The surface this binder covers is mixed: acidic and greasy patches on helices at one end, an exposed strand edge with aromatic and aliphatic side chains in the middle, and polar loops around the rim. It belongs to a CXXX repeat peptide modification system protein from Bacillota. The binder is a nanobody, a single antibody domain that reaches its target mainly through three loops, CDR1, CDR2 and CDR3. Both the structures and the binding effects described here are calculated, not measured. Residues are numbered sequentially along each chain, not by an antibody scheme.

Target sequence: MNVKKIGKVNIGEKRAMEKIYNKRAALDELIFTICKESSPELYKKVSDDLNNAINEYNNWWKNISEKYNWIIGKDEYLILDFNTCDVIVEKLNSCENKI
Starting binder sequence: QVQLVESGGGLVQAGGSLRLSCTASGRTSSIDIVAWFRQAPGKERDRVSAIVLSPVSTWYHDSVKGRFTISRDNAKNTVYLQMNSLKPEDTAVYYCAAILMRTTYEGLKFDYWGQGTQVTVSS

Predicted structure:
């Protein structure tokens, strides 16, 4: 399988995204356990924190793409490999990984 | 885990419009990509459109460009497929599918699927 690498981030940049990813995953697990009807204020607090984590995720990609001048096609998107710090371009029309 | 439920299918005259909804539940904030697929009787399942949710990027199969629009309502955990100028050849069962956020590259492998909604376009 040919992997299209557009670049690489440094360890500090990877750690920043890793922190955001972990926060987002943890809040997603937490909100799943909250009964909105019986704990509406807690649900709202966790939901707001989750939305903030999603915004941090989007901002990380925006800032990184600007820093490195990465430009991708409109049918493409970027994936960070946490093990290698490589940034990989994937096409949304790919059929290579069918069921 | 994530569960996906499609709705909005039905019978419509050629030239008409339908809006399909894919509503997600469970660990919905981990969803990275949502795609719409369709399968007509006796045919392979085809990817119709896809959306990356964060940051937003969209794709359309050439056969639906200009007629179909994929979008998301974050507040409702719902992805829409607005289908305009429908043709009899758009008749199919439409499925939504999702990929969760990944920490390694593994290609486009859709692990979560809805049960499908029938769209029938009559002449």

In the starting model, CDR1 lies near the target's helical residues R24, D28, E29, F32 and L50. CDR2 spans Y57, N58, K74, E76, Y77, L92 and N93. CDR3 runs from Y21 and F82 across D81 and I79 to V3, I88, E90 and L92. This design is the first template. Each candidate changes two residues of the current template.

## Candidate 1: S54A and Y105R

The mutations are S54->A in CDR2 and Y105->R in CDR3. S54 packs against the target's Y57 and hydrogen-bonds to N58. Y105 nestles among V3, I79, I88 and E90, with a hydrogen bond to E90.

The pair is predicted to be harmful, so the template stays. The model does not settle where the new side chains sit. Arginine could suit E90 by charge, but it gives up an aromatic ring among aliphatic neighbors, which is a possible reason.

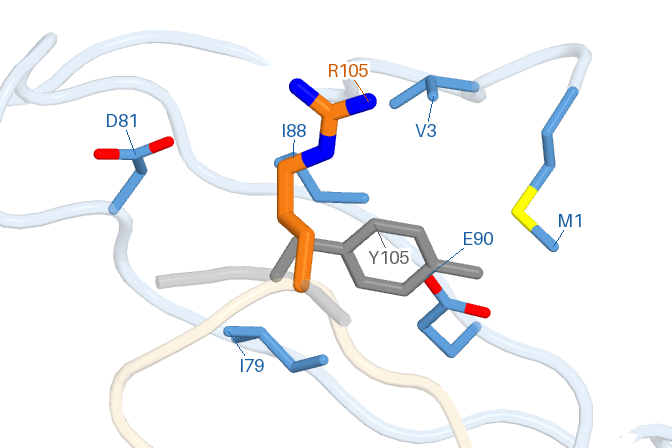
Y105R near target residues V3, I79, I88 and E90, with the old side chain gray, the new one orange and the target blue. Throughout, dashed lines are the polar contacts of just the one model drawn; the discussion ignores those that don't recur across predictions.

## Candidate 2: S29E and L108D

The mutations are S29->E in CDR1 and L108->D in CDR3. S29 makes backbone hydrogen bonds to the target's R24 and D28 and packs on D28 and L50. L108 packs on Y77, E90, L92 and S94.

This candidate is predicted to bind worse than the template, which is kept. Neither new residue has a reliable modelled position. Both add negative charge near target acids, D28 and E90, so repulsion is a plausible cause.

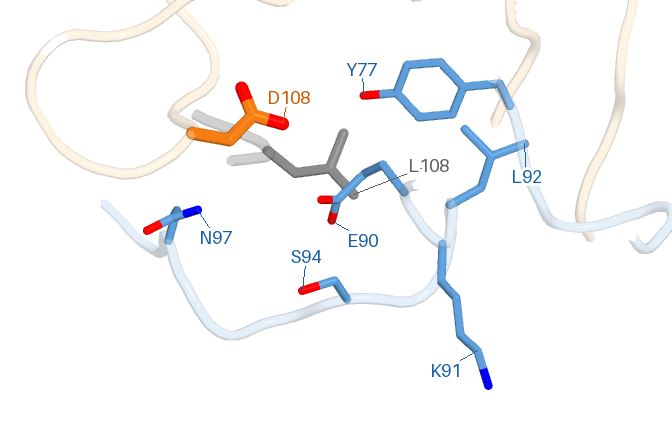
L108D laid onto the earlier design's pose, near target residues Y77, E90, L92 and S94.

## Candidate 3: P55K and S57G

Both mutations are in CDR2: P55->K and S57->G. P55 only grazes the target's N58, while the S57 side chain hydrogen-bonds to the backbone of K74 and E76.

The modelled interface deteriorates, and the template is unchanged. K55 now packs on Y77, but G57 merely brushes K74 and L92, and nearby S54 loses its hydrogen bond to N58. Glycine has no side chain with which to replace the serine's hydrogen bonds, which probably contributes.

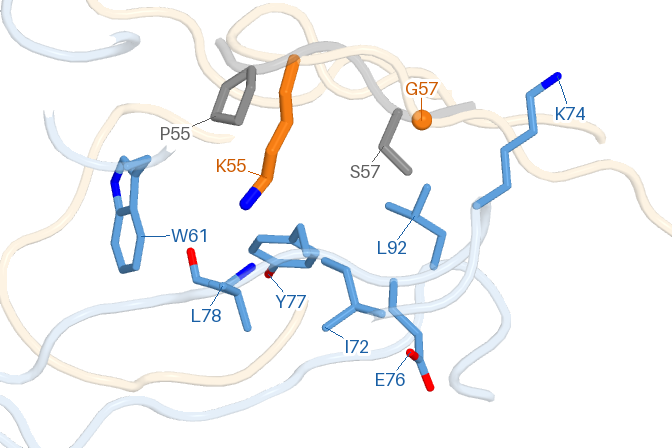
S57G and P55K near target residues W61, K74, E76, Y77 and L92.

## Candidate 4: R102G and G107S

Two CDR3 mutations come together: R102->G and G107->S. R102 hydrogen-bonds to the target's Y77. G107 lies close to E90 and N97 without firm contact.

The modelled interaction gets much weaker, so the template remains. The new contacts are unresolved. Removing the arginine side chain removes its hydrogen bond to Y77, a likely part of the loss, though the serine's share cannot be separated.

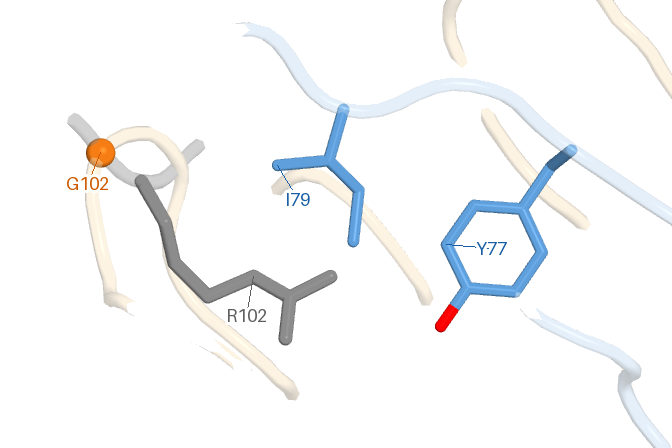
R102G near target residues Y77 and I79.

## Candidate 5: S29R and I33N

Here CDR1 takes S29->R and I33->N. S29 makes backbone hydrogen bonds to the target's R24 and D28 and packs on D28 and L50. I33 packs on Y77 and L92.

The change is predicted to be harmful, and the template carries on as before. No dependable placement emerges for either residue. Asparagine is polar where isoleucine met greasy surface, so a poorer match to Y77 and L92 may explain some of it.

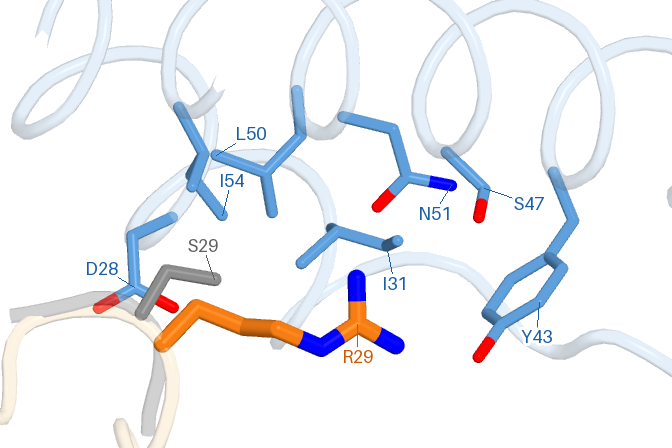
S29R near target residues D28, L50 and I54.

## Candidate 6: R27M and R102S

The mutations are R27->M in CDR1 and R102->S in CDR3. R27 packs on the target's D28 and F32 and forms a salt bridge with E29. R102 hydrogen-bonds to Y77.

Binding is predicted to be worse, and the template holds its place. How the replacements meet the target is unclear in the model. Uncharged methionine cannot form a salt bridge with E29, which likely costs something; the effect of S102 is not isolated.

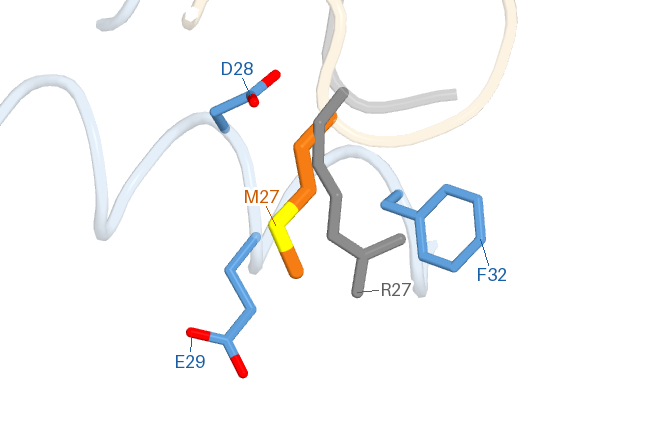
R27M near target residues D28, E29 and F32.

## Candidate 7: I33V and G107L

The mutations are I33->V in CDR1 and G107->L in CDR3. I33 packs on the target's Y77 and L92; G107 sits lightly beside E90 and N97. Valine stays greasy but is slightly smaller, whereas leucine is far larger than glycine.

The modelled interface deteriorates badly, leaving the template in place. The model gives no trustworthy contacts for either new residue. Crowding from L107 is one possible reason, but the pair does not show which mutation matters more.

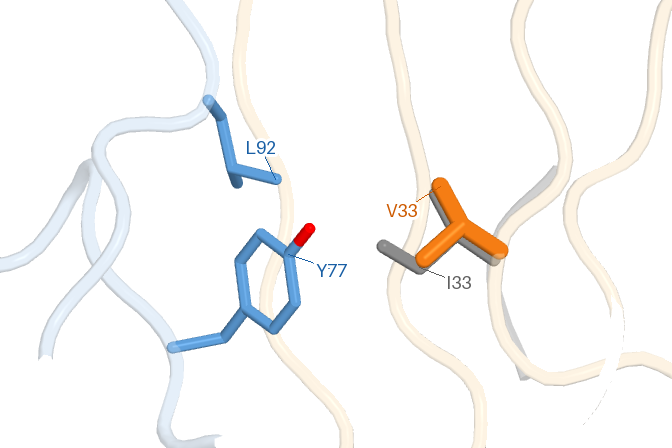
I33V near target residues Y77 and L92.

## Candidate 8: W59N and M101E

The mutations are W59->N in CDR2 and M101->E in CDR3. W59 packs on the target's L92 and N93. M101 packs on Y21, R24 and Y57.

The pair is predicted to be strongly harmful, and the template stands. The new side chains have no well-defined positions. Both mutations trade large greasy surface for polar groups, which probably outweighs any attraction between the new glutamate and R24.

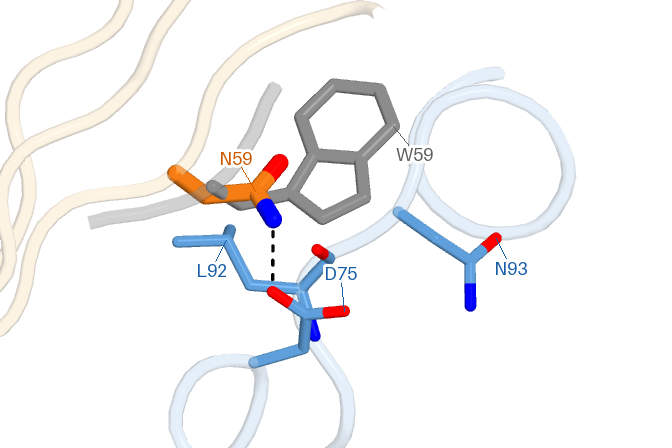
W59N near target residues D75, L92 and N93.

## Candidate 9: T58L and M101L

The mutations are T58->L in CDR2 and M101->L in CDR3. T58 skims the target's K74, D75 and L92. M101 packs on Y21, R24 and Y57.

The modelled interaction gets stronger, and both mutations enter the template. L58 now shares a backbone-to-backbone hydrogen bond with K74, while L101 keeps all three of its predecessor's neighbors. Leucine is greasy enough to suit the aromatic rings of Y21 and Y57, but the gain cannot be divided between the two positions.

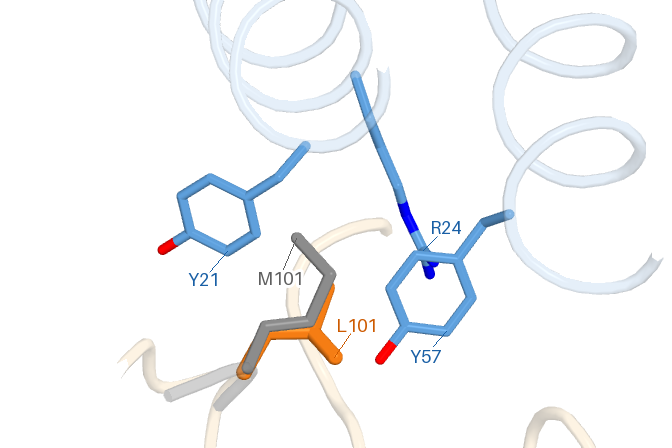
M101L near target residues Y21, R24 and Y57.

## Candidate 10: S29K and D32F

CDR1 changes twice: S29->K and D32->F. In the current template, S29 makes a backbone hydrogen bond to the target's R24 and packs on D28 and L50. D32 has no steady contact.

This candidate is predicted to bind better and becomes the template. K29 keeps its predecessor's contacts and adds I54, while the binder's F32 packs on Y77 and I79. An aromatic residue suits that greasy strand surface better than an acid, a likely source of benefit, though K29 may share the credit.

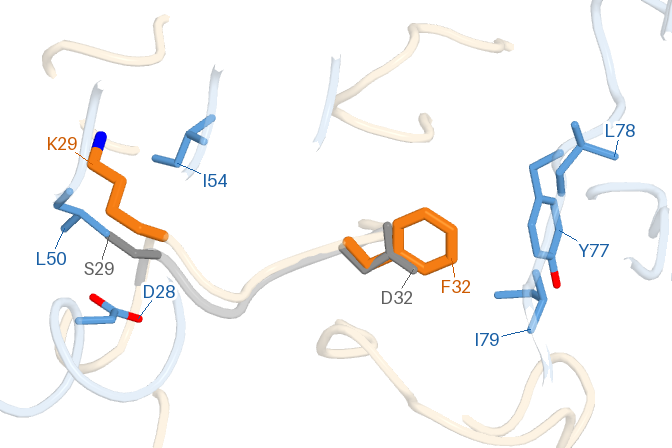
S29K and D32F near target residues D28, L50, I54, Y77 and I79.

## Candidate 11: T103Y and K109L

The CDR3 mutations are T103->Y and K109->L. T103 packs on the target's Y21 and F82 and shares a backbone-to-backbone hydrogen bond with F82. K109 comes near N97 only.

The modelled interface deteriorates sharply, so the template is retained. Where the new residues settle is uncertain. Tyrosine is much bulkier than threonine and may not fit the same space, but this remains a guess.

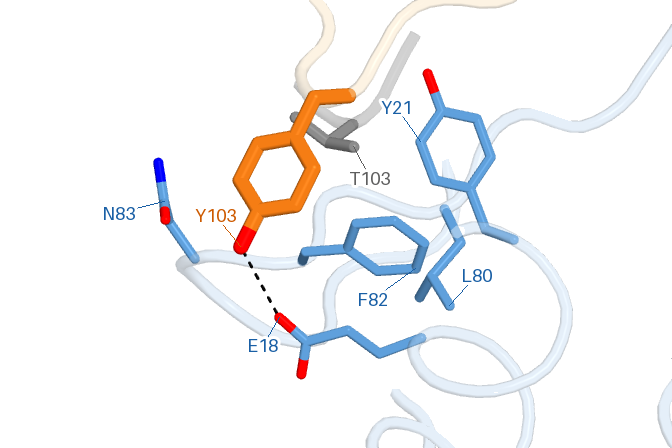
T103Y near target residues Y21, L80 and F82.

## Candidate 12: L101P and T104G

Again in CDR3, the mutations are L101->P and T104->G. L101 packs on the target's Y21, R24 and Y57; T104 packs on D81.

The effect is predicted to be very harmful, and the template does not change. P101 gains a backbone hydrogen bond to Y21 but packs on that residue alone, and G104 scarcely reaches D81. The smaller side chains probably leave too little packing.

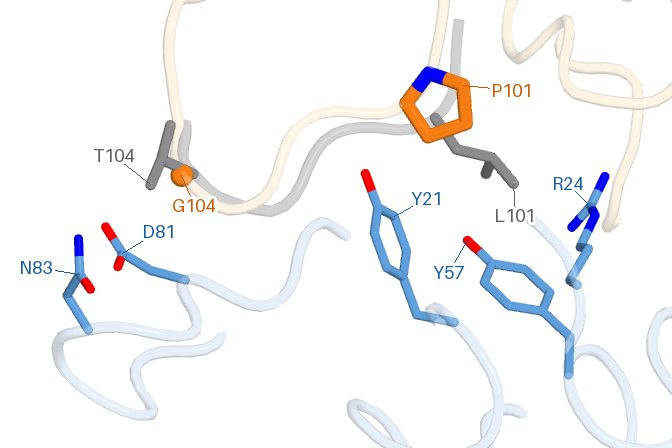
L101P and T104G near target residues Y21, R24, Y57 and D81.

## Candidate 13: L108N and F110T

The mutations, both in CDR3, are L108->N and F110->T. L108 packs on the target's Y77, L92 and S94, while F110 passes close to E96.

Binding is predicted to be much worse, and the template persists. N108 is not short of contacts: it hydrogen-bonds to Y77 and, through its side chain, to the backbone of K91; it also makes a backbone hydrogen bond to N97 and packs on E90 and N97. T110 only skirts N97. Possibly these polar contacts do not repay the lost greasy packing on L92.

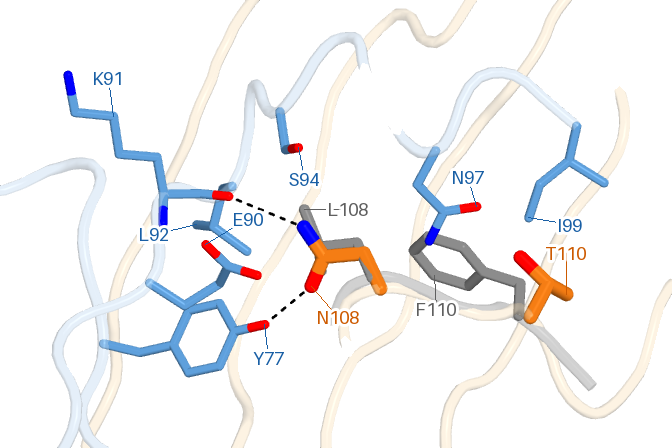
L108N and F110T near target residues Y77, E90, K91, L92 and N97.

## Candidate 14: L101M and G107P

The mutations are L101->M and G107->P in CDR3. L101 packs on the target's Y21, R24 and Y57, and G107 approaches Y77 and E90.

The modelled interaction gets weaker, leaving the template as it is. M101 touches the same three residues, so its contacts explain nothing. P107 lies near E96. Elsewhere, R47 gains packing on N97 but loses its hydrogen bond to the backbone of S94, Y105 no longer packs on E90, and L108 no longer packs on L92. Rigid proline may disturb the loop.

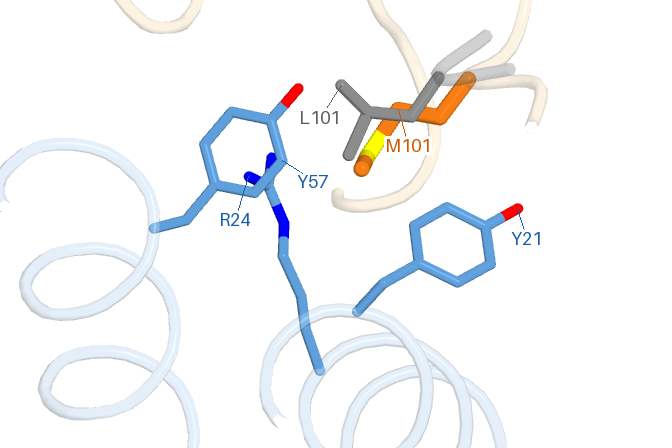
L101M near target residues Y21, R24 and Y57.

## Candidate 15: S30R and T104S

The mutations are S30->R in CDR1 and T104->S in CDR3. S30 hydrogen-bonds to the target's D28 through both backbone and side chain. T104 packs on D81.

The pair is predicted to be helpful and joins the template. R30 forms salt bridges with D28 and E29 and packs on A25 and D28. S104 has only light contact with I79, L80 and D81, and the binder's R27 now packs on the target's F32. Positive charge beside two acids is the likeliest benefit, though the mutations were not separated.

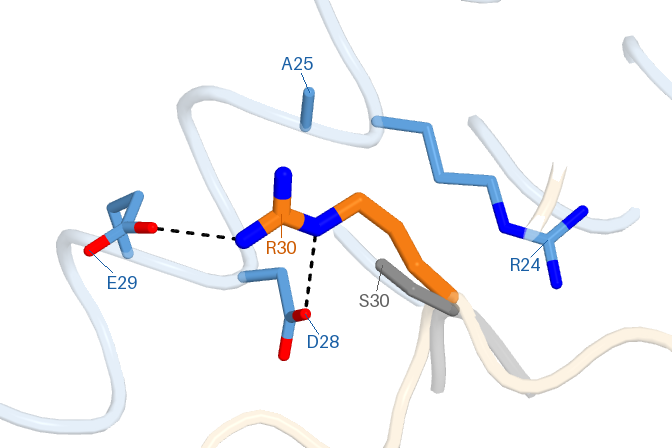
S30R near target residues R24, A25, D28 and E29.

## Candidate 16: R102Y and Y105L

The CDR3 mutations are R102->Y and Y105->L. In this template R102 only brushes the target's L80, whereas Y105 packs on V3, I88 and E90 and hydrogen-bonds to E90.

The candidate is predicted to bind much worse, so the template is kept. Y102 makes a backbone hydrogen bond to Y21 and packs on Y21 and A25; L105 packs on I79, as L108 now does too. K29 loses its backbone hydrogen bond to D28 and its packing there, and R30 loses A25. Leucine cannot replace tyrosine's hydrogen bond to E90, a probable part of the cost.

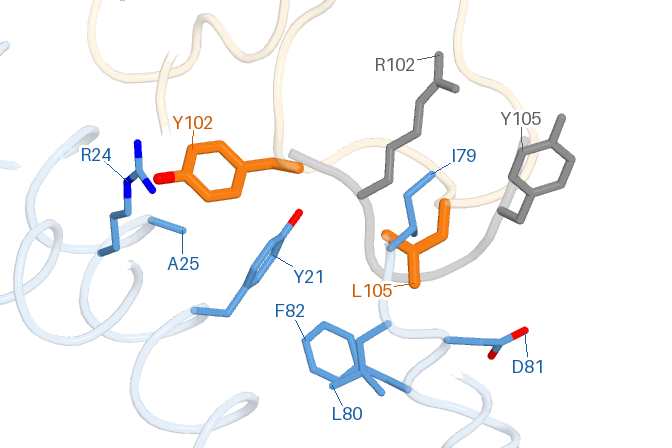
Y105L and R102Y near target residues Y21, A25, I79, L80 and D81.

## The best design and its lessons

The best design is the template from candidate 15, with S29K, S30R, D32F, T58L, M101L and T104S. It is predicted to bind far better than the starting binder.

Final binder sequence: QVQLVESGGGLVQAGGSLRLSCTASGRTKRIFIVAWFRQAPGKERDRVSAIVLSPVSLWYHDSVKGRFTISRDNAKNTVYLQMNSLKPEDTAVYYCAAILLRTSYEGLKFDYWGQGTQVTVSS

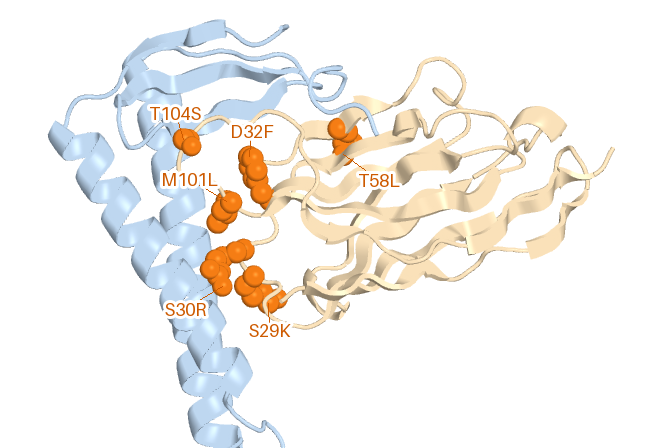
The whole final complex, with the target pale blue, the binder pale orange and the side chains that differ from the start as orange spheres.

The predictions favor a binder that matches this target region by region. Facing the acidic helix at D28 and E29, CDR1 wants positive charge: R27 and R30 form salt bridges, and K29 packs on D28. Glutamate at 29 appears only in a losing pair. So does arginine, so charge alone does not settle that position.

Against Y77, I79 and L92, the favored side chains are greasy: F32, I33, V52, W59 and L108. Polar replacements at 33, 59 and 108 all occur in losing pairs. Position 101 wants leucine against Y21 and Y57; methionine, proline and glutamate each fare worse, though always alongside another mutation.

Y105 does two jobs, packing on V3 and I88 and hydrogen-bonding to E90, and neither arginine nor leucine proves an adequate substitute in the pairs tried. Small polar residues also matter: S57 holds the backbone of K74 and E76, S54 reaches N58, and T103 fits beside Y21 and F82.

It seems wise to avoid acids near D28 and E90, to leave G107 alone, and to be wary of changing R102. Every replacement at those last two positions belongs to a losing pair, but R102 has little contact in the later template, so its role stays unexplained. Since mutations always came in twos, these are leanings to test one at a time.